# Redesigning a minibinder against a hemerythrin-like protein

The target was the hemerythrin-like metal-binding protein from Thermodesulfobium.

Target sequence: MKAIKKFRYRFMGELNDRGVLMDDENMRVEWTPDFETGIEIIDAQHKKLFENINELLDSCEKGEAKEGVIKIFNFLEKYVIFHFGTEEDLMIKYRYPNYYQHRMLHDRFIIDMNGLKREFLKNGISDSFLLLIKHFVIDWLKYHIGGEDKRLGIYLMRFPEIVHS

Starting binder sequence: DAVVRIFKEAVNSFRSDVEDYLEDVANAGDDGDEQRELADQKLFLFFKYRIFKKLLKRALKRVKDPKVRKRLKRLLRSLKRYYRLVLRAQ

This is the structural model for those sequences.
């Protein structure tokens, strides 16, 4: 509907700030080397997460039916849980000092993602939902993938079997 | 004007969620699963509040039109008022 088109045109121009490249005509996120953790399995899973995020954003831009969007949301959720499990297993195996703090960020991400699903189920693709999903993605990319996961990567690179994998 | 319409919808959505939360708190028993659901709901309200507050403040820094600024300030005050109801319900 016209509300989705109107939101994309105006909202994207006003919220693109602090070096995150998302313009008025593009709801895609682009993976760059700046996101690399140096840990091969984590980086591969991060690239897959970017693909899944773009599928969700594309479905919102296209105005797909509610059932189609929720299927994409559920697939992303399952993959995120799988990916967090990979990181948590590595943190446990190598006794990461900030394990509990990092795990709390994972738990909070899941709570917020479930809240966004409820927002979508209640209101559909609304201006409120688009504001929230976009900032959820931006904050996750900037602070979690580009921040916390890179700190984990630096720690893991200390171990020979990680380096020689 | 588009910026006012967008934030008005966002604040109205937040108000509706706060009203639902307050009703759920009032009707809740001491069941552990029910109390956990309320805690998760409260955390998500905090997430929405932080995002909408940040964006409203950013818009106020950029908008010069006094009429638009007045409307945005009113929306920010409403957002803050609704969130205070959440904090008092604990």
């Amino acid at each position: 509907m016209k509300a989705i088109k109107k939101f994309r045109y105006r909202f994207m121009g006003e919220l693109n700030d602090r070096g995150v490249l998302m313009d008025d005509e593009n709801m895609r996120v682009e993976w760059t080397p700046d996101f690399e953790t140096g840990i091969e399995i984590i980086d591969a899973q991060h690239k897959k997460l970017f693909e899944n995020i773009n599928e969700l954003l594309d479905s919102c831009e296209k105005g797909e039916a509610k059932e189609g969007v929720i299927k994409i949301f559920n697939f992303l959720e399952k993959y995120v849980i799988f990916h967090f499990g990979t990181e948590e297993d590595l943190m446990i195996k190598y006794r990461y000092p900030n394990y509990y703090q990092h795990r709390m960020l994972h738990d909070r991400f899941i709570i917020d993602m479930n809240g966004l699903k409820r927002e979508f189920l209640k209101n559909g693709i609304s201006d409120s939902f688009l504001l929230l999903i976009k900032h959820f993605v931006i904050d996750w990319l900037k602070y979690h993938i580009g921040g916390e996961d890179k700190r984990l990567g630096i720690y893991l690179m200390r171990f020979p079997e990680i380096v020689h994998s | 004007d588009a910026v006012v319409r967008i934030f008005k919808e966002a604040v109205n959505s937040f108000r509706s969620d706060v009203e639902d939360y307050l009703e759920d708190v009032a009707n809740a028993g001491d069941d552990g699963d029910e109390q956990r659901e309320l805690a998760d709901q409260k955390l998500f309200l905090f997430f929405k509040y932080r995002i909408f507050k940040k964006l409203l403040k950013r818009a106020l820094k950029r908008v010069k039109d006094p009429k638009v600024r007045k409307r945005l300030k009113r929306l920010l005050r409403s957002l803050k008022r609704y969130y205070r109801l959440v904090l008092r319900a604990q």

All structures and outcomes were computed rather than measured, with each effect judged by comparing predicted interfaces.

## Trial 1: A2V and K54D

Binder Ala2 had no steady target contact, and Lys54 grazed target His135 and Asp139. With A2V and K54D in place, the binder was predicted to fall far short of the starting design, which remained the current lead.

Val2 met target Glu14, Asp54 brushed only target His135, and binder Leu43 lost its hold on target Arg108. Placing an acid near target Asp139 may have caused repulsion, though neither replacement was tested alone.

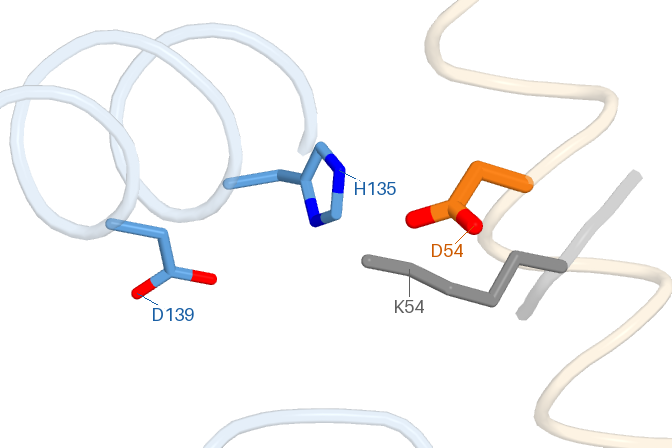
K54D near target His135 and Asp139, with the old side chain gray, the new one orange and target residues blue. Dashes in these pictures mark polar contacts in a single prediction; the description keeps to bonds found in a majority of the models.

## Trial 2: E9F and I51V

Binder Glu9 lay against the like-charged target Asp127 and hydrogen-bonded to the backbone of target Ser128. Ile51 rested on target Leu132 and His135. The E9F/I51V form was predicted to grip far less tightly than the current lead and was dropped.

It could not be placed reliably on the target. Phenylalanine's side chain cannot make glutamate's hydrogen bond, which may have contributed.

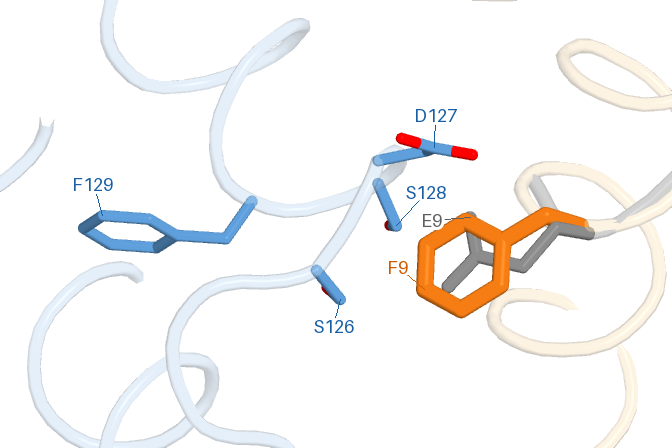
E9F overlaid on the earlier pose, beside target Ser126, Asp127, Ser128 and Phe129.

## Trial 3: A10D and F52L

Binder Ala10 skimmed target Ser128 and Leu131, while Phe52 pressed against both and against target Leu132. Variant A10D/F52L was predicted to be strongly affinity-lowering, so the current lead stood.

No dependable binding arrangement emerged. A charge beside a hydrophobic patch, the loss of the ring covering it, or both could have been responsible.

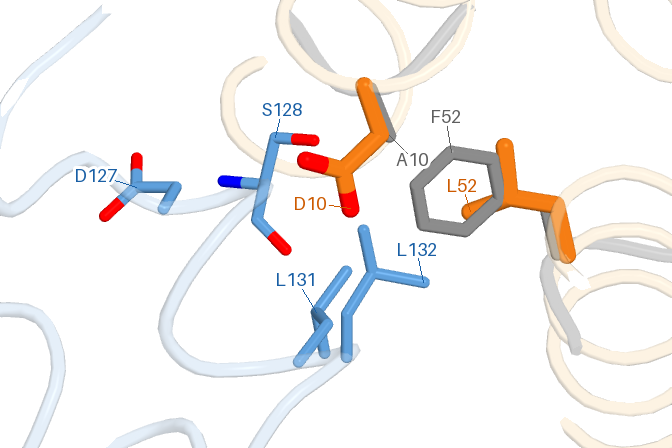
F52L and A10D overlaid on the earlier pose, near target Asp127, Ser128, Leu131 and Leu132.

## Trial 4: R5I and E9I

In the binder's first helix, Arg5 sat near target Arg10, and Glu9 touched target Asp127 and Ser128. With R5I and E9I, the binder greatly underperformed the current lead in the prediction, and neither was kept.

Its position on the target was uncertain. Both replacements removed a like-charge pairing, but losing Glu9's hydrogen bond may have outweighed any relief.

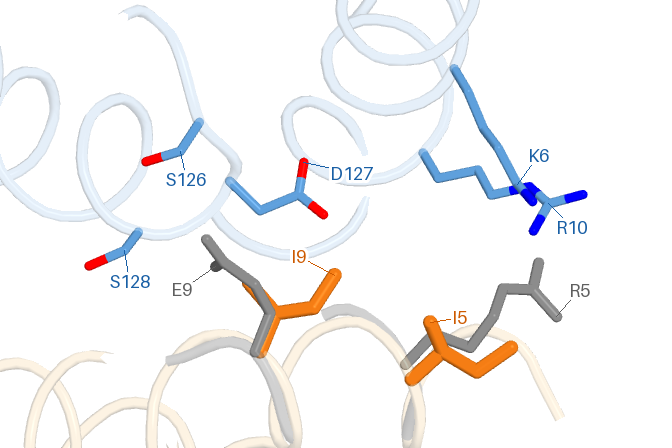
E9I and R5I overlaid on the earlier pose, near target Lys6, Arg10, Asp127 and Ser128.

## Trial 5: A10L and L43Y

Binder Ala10 lightly touched target Ser128 and Leu131. Leu43 leaned on target Arg108 and Ile111, its backbone hydrogen-bonding to that arginine. The A10L/L43Y form was expected to hold less tightly than the current lead and was set aside.

Leu10 made fuller contact, but Tyr43 kept only target Ile111. Binder Ile6 left target Leu131, while binder Glu9 and Ser13 lost hydrogen bonds to target Ser128 and Glu119, respectively. The added bulk may have displaced these neighbors.

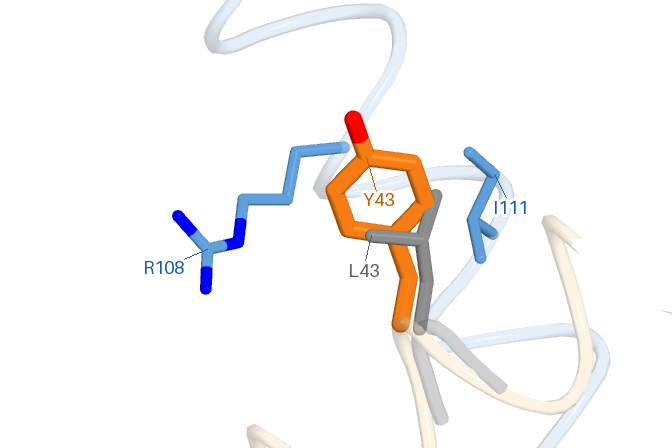
L43Y beside target Arg108 and Ile111.

## Trial 6: E37I and D40M

In the binder's second helix, Glu37 had no lasting target contact, and Asp40 lay against target Ile111. Variant E37I/D40M was computed to be sharply affinity-lowering, leaving the current lead unchanged.

The complex could not be modelled with confidence. Methionine would seem a reasonable partner for isoleucine, so the contacts did not explain this result.

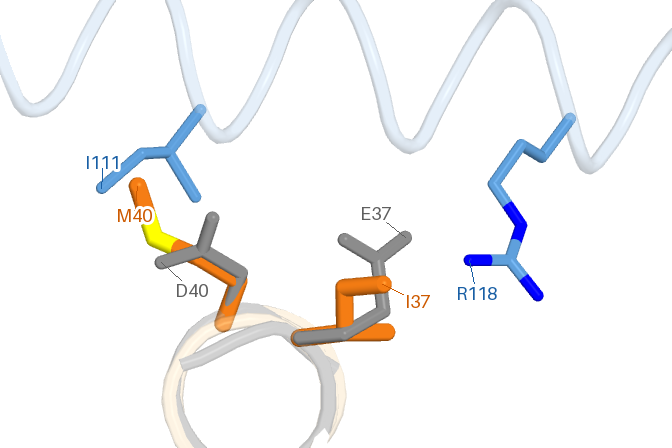
D40M and E37I overlaid on the earlier pose, near target Ile111 and Arg118.

## Trial 7: R5E and F52M

Binder Arg5 was close to target Arg10, and Phe52 covered target Ser128, Leu131 and Leu132. Carrying R5E and F52M, the binder was predicted to trail the current lead by a wide margin and was discarded.

No reliable placement showed whether Glu5 paired with target Arg10. Flexible methionine may have been a poor substitute for a broad, rigid ring.

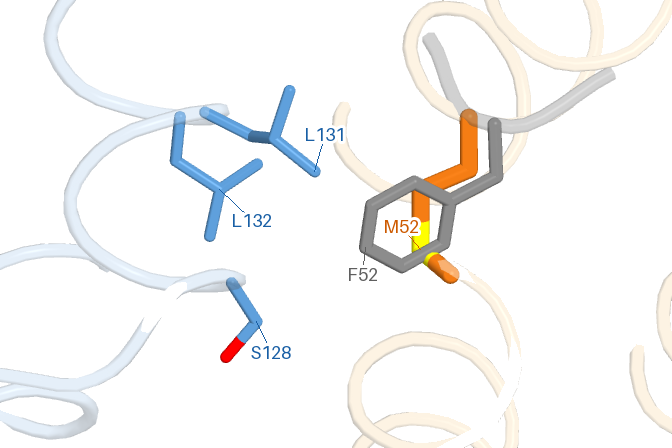
F52M beside target Ser128, Leu131 and Leu132.

## Trial 8: R5M and F52L

The same binder residues changed: Arg5, near target Arg10, and Phe52, on target Ser128, Leu131 and Leu132. The R5M/F52L form had a far weaker predicted grip than the current lead and was not retained.

Its placement was again uncertain. Every variant lacking Phe52 had fared badly, suggesting that the ring mattered, although each carried another replacement.

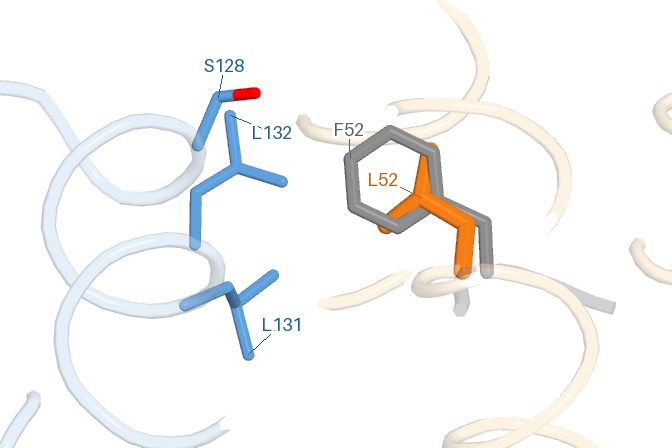
F52L beside target Ser128, Leu131 and Leu132.

## Trial 9: S13V

Binder Ser13, in the first helix, hydrogen-bonded to target Glu119 and Ser128. Variant S13V was predicted to be strongly affinity-lowering, and the current lead stayed.

No trustworthy complex was obtained. Valine lacks a hydroxyl and is branched near the backbone, so it probably forfeited the hydrogen bonds while crowding a polar site.

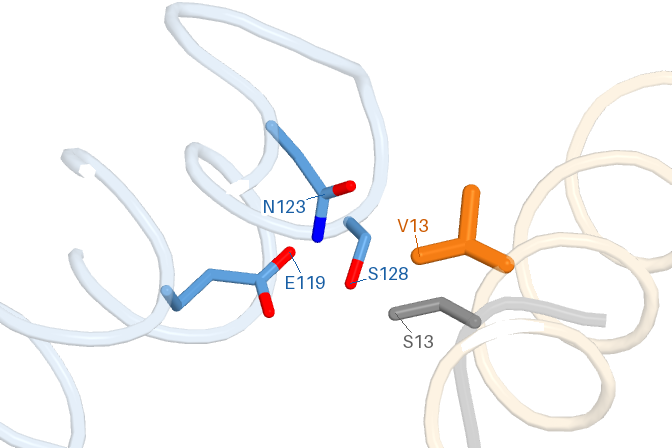
S13V near target Glu119, Asn123 and Ser128.

## Trial 10: E9T and D40F

Binder Glu9 reached the backbone of target Ser128, and Asp40 touched target Ile111. With E9T and D40F in place, the modelled binder fell far behind the current lead and was dropped.

Its binding geometry was unresolved. Threonine may have been too short to replace glutamate's hydrogen bond, or phenylalanine too large for position 40.

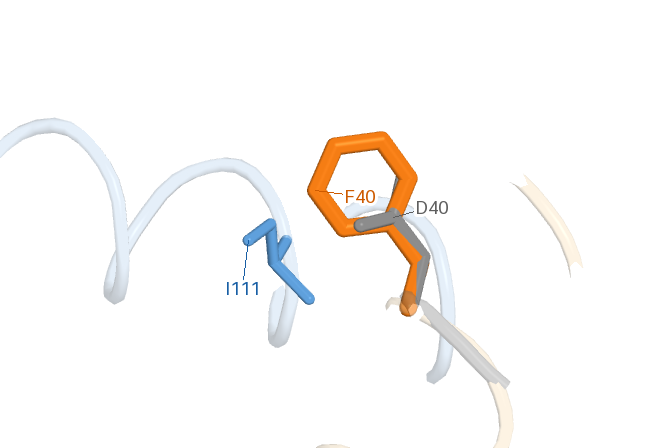
D40F overlaid on the earlier pose, beside target Ile111.

## Trial 11: L43Y and F52M

Binder Leu43 contacted target Arg108 and Ile111, while Phe52 sat on target Ser128, Leu131 and Leu132. The L43Y/F52M form was predicted to hold far more loosely than the current lead and was rejected.

Tyr43 kept its neighbors but lost the backbone hydrogen bond, and Met52 merely grazed target Leu131. Binder Ile6 and Phe47 lost target Leu131 and Leu132, respectively, and binder Glu9 lost its hydrogen bond. These losses apparently outweighed a new salt bridge from binder Arg5 to target Asp127.

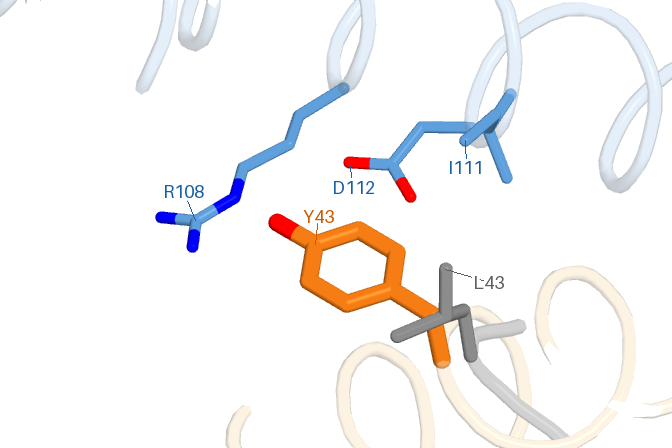
L43Y near target Arg108, Ile111 and Asp112.

## Trial 12: K48M

Binder Lys48, in the second helix, formed a salt bridge with target Glu119 and lay along target Leu132. Variant K48M was computed to be severely affinity-lowering, so the current lead was unchanged.

The binder had no convincing placement. Methionine resembles lysine's hydrocarbon stem but lacks its charge, suggesting that this particular design depended on the salt bridge.

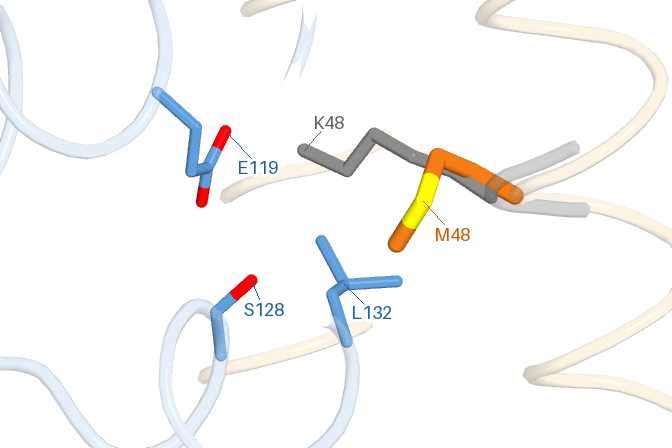
K48M overlaid on the earlier pose, near target Glu119, Ser128 and Leu132.

## Trial 13: I51V and R62K

Binder Ile51 touched target Leu132 and His135, while Arg62 lay against target Glu14 and hydrogen-bonded to its backbone. With I51V and R62K, the binder was predicted to outperform the current lead and took its place.

Val51 kept the same partners, Lys62 only brushed target Gly19, and binder Arg5 gained a salt bridge to target Asp127. The smaller side chains may have let the helices settle better, but the local contacts offered no clear explanation. In hindsight, E9F was the likelier problem in trial 2.

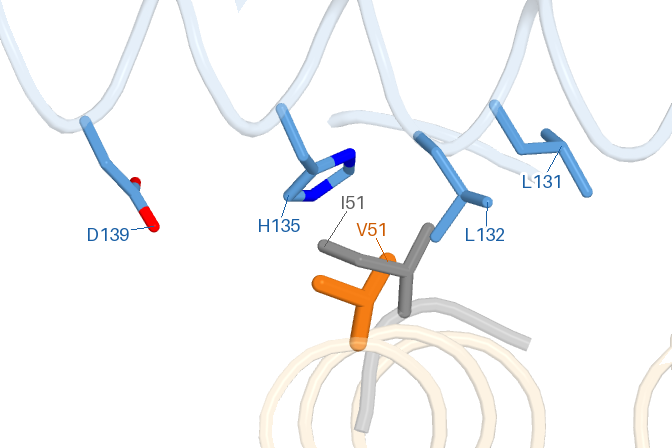
I51V near target Leu131, Leu132, His135 and Asp139.

## Trial 14: Q41R

Binder Gln41, in the second helix, made no consistent target contact. The Q41R form was predicted to grip more tightly and became the current lead.

Arg41 only skimmed target Arg118, a like charge that could hardly explain the gain. Farther away, binder Ile6 and Phe7 gained contacts with target Phe7 and Phe11, respectively, so the benefit may have been indirect.

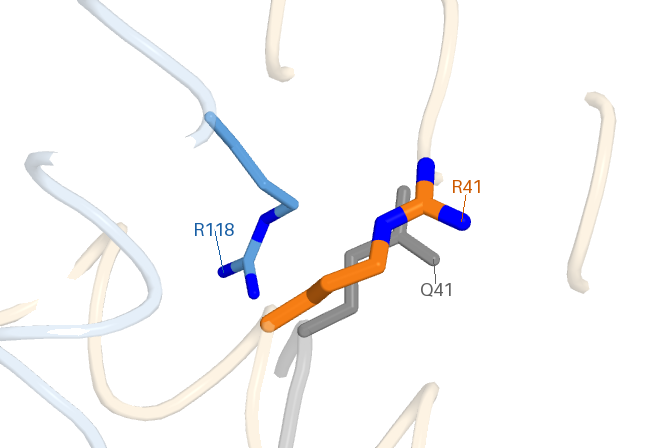
Q41R beside target Arg118.

## Trial 15: F52L

Binder Phe52 still covered target Ser128, Leu131 and Leu132. Variant F52L was predicted to be affinity-lowering relative to the current lead and was not kept.

Leu52 scarcely reached target Leu131, the binder shifted, and the contacts gained in trial 14 disappeared. This isolated replacement suggested that hydrophobicity was not enough here, and that the ring's size and shape mattered.

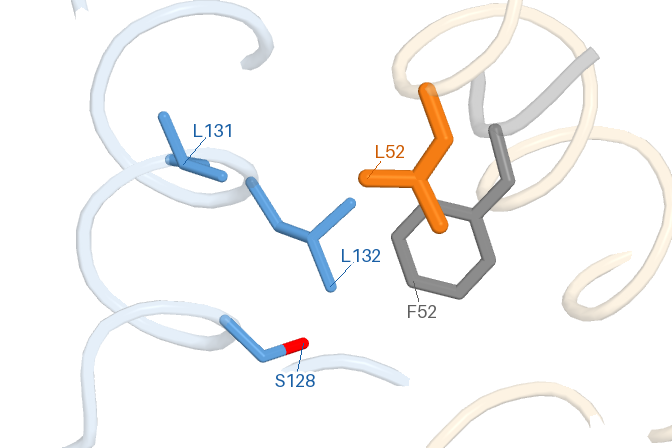
F52L near target Ser128, Leu131 and Leu132.

## Trial 16: F46E and K48M

Binder Phe46 grazed target Arg108, while Lys48 paired with target Glu119 and touched target Leu132. With F46E and K48M in place, the binder surpassed the current lead in the prediction, and both were carried forward.

Glu46 formed a salt bridge with target Arg108. Met48 stayed on target Leu132, but target Glu119 lost both its salt bridge and its hydrogen bond to binder Ser13. The new charge pair may have offset the cost seen in trial 12, although the replacements adopted since then could also have helped.

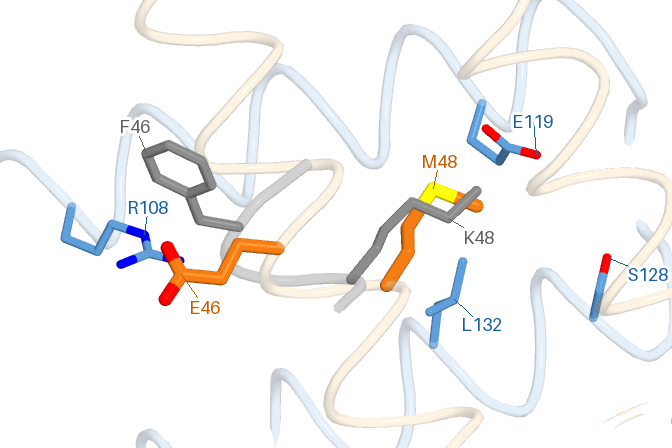
K48M and F46E near target Arg108, Glu119, Ser128 and Leu132.

## Trial 17: L43F and F44M

Binder Leu43 engaged target Arg108 and Ile111, and Phe44 lay across target Asp112, Gly115 and Leu116. The L43F/F44M form was expected to grip far less tightly than the current lead and was discarded.

Met44 kept the same partners, but Phe43 lost target Ile111 and the backbone hydrogen bond. The binder moved, its Phe47 leaving target Asp112 and its Lys62 leaving target Glu14, which it touched in the current lead. As with tyrosine, a ring at position 43 may have fitted poorly, though F44M could have contributed.

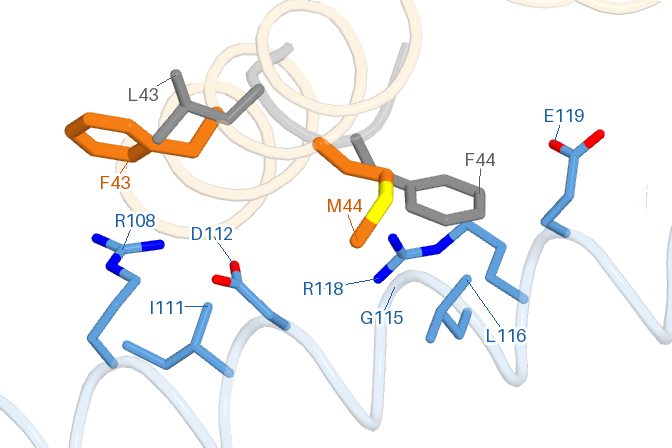
F44M and L43F near target Arg108, Ile111, Asp112, Gly115 and Leu116.

## Trial 18: I6L and F44Y

Binder Ile6 touched target Phe7 and Asp127, while Phe44 rested on target Asp112, Gly115 and Leu116. Variant I6L/F44Y was predicted to be strongly affinity-lowering, and the current lead stood.

Leu6 contacted target Phe11, Leu15, Asp127 and Leu131, and Tyr44 kept its neighbors. The binder shifted, restoring its Ser13 bond to target Glu119 but breaking its Lys62 salt bridge with target Glu14. Altered branching or the added hydroxyl may have unseated it, despite the wider contact at position 6.

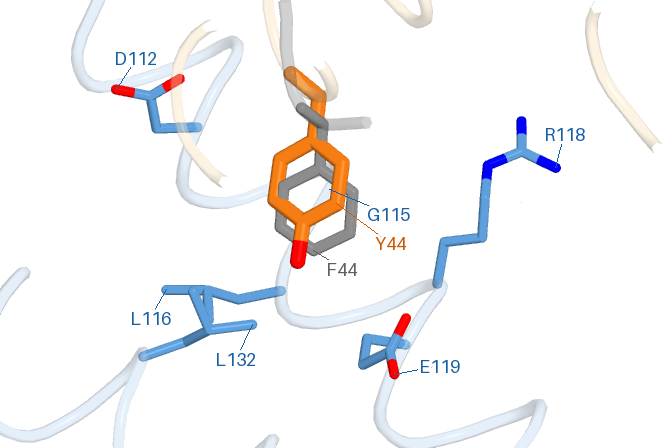
F44Y near target Asp112, Gly115, Leu116 and Glu119.

## What the predictions favored

The best design came from trial 16 and carried Q41R, F46E, K48M, I51V and R62K. It was predicted to bind far better than the start, with a confidently modelled interface.

Final binder sequence: DAVVRIFKEAVNSFRSDVEDYLEDVANAGDDGDEQRELADRKLFLEFMYRVFKKLLKRALKKVKDPKVRKRLKRLLRSLKRYYRLVLRAQ

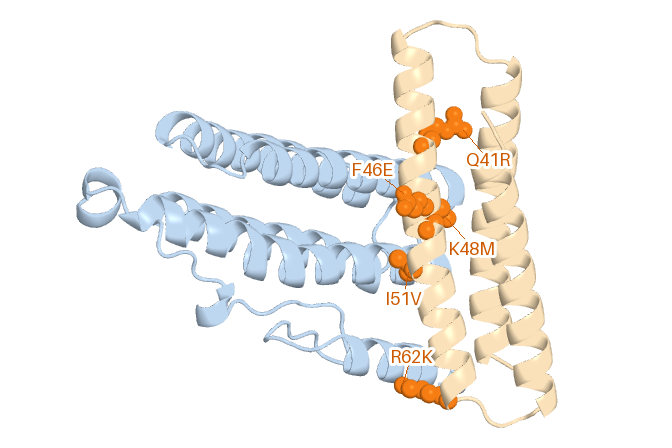
The final complex, with the target pale blue, the binder pale orange and side chains that differ from the start as orange spheres.

The predictions favored a hydrophobic face on the binder's second helix. Binder Phe47, Met48, Val51, Phe52 and Leu55 covered the patch around target Leu131, Leu132, His135 and Phe136, while binder Leu43 and Phe44 extended the interface toward target Ile111 and Leu116. Position 52 did best with phenylalanine, whereas the small valine sufficed at 51.

Polar contacts surrounded this face. Binder Glu46 paired with target Arg108, Asp17 and Asp20 with target Lys122, Arg50 with target Asp139, and Lys62 with target Glu14. The predictions also favored keeping binder Glu9, which hydrogen-bonded to the target backbone, a small polar serine at 13, and arginine at 41.

The clearest replacements to avoid were S13V and F52L. Rings at 43, large hydrophobic residues at 40 and replacements at 5, 9, 10 or 44 were also disfavored, though tested only in pairs. Removing the charge at 48 was costly in the starting design and tolerated only in a later one that included Glu46.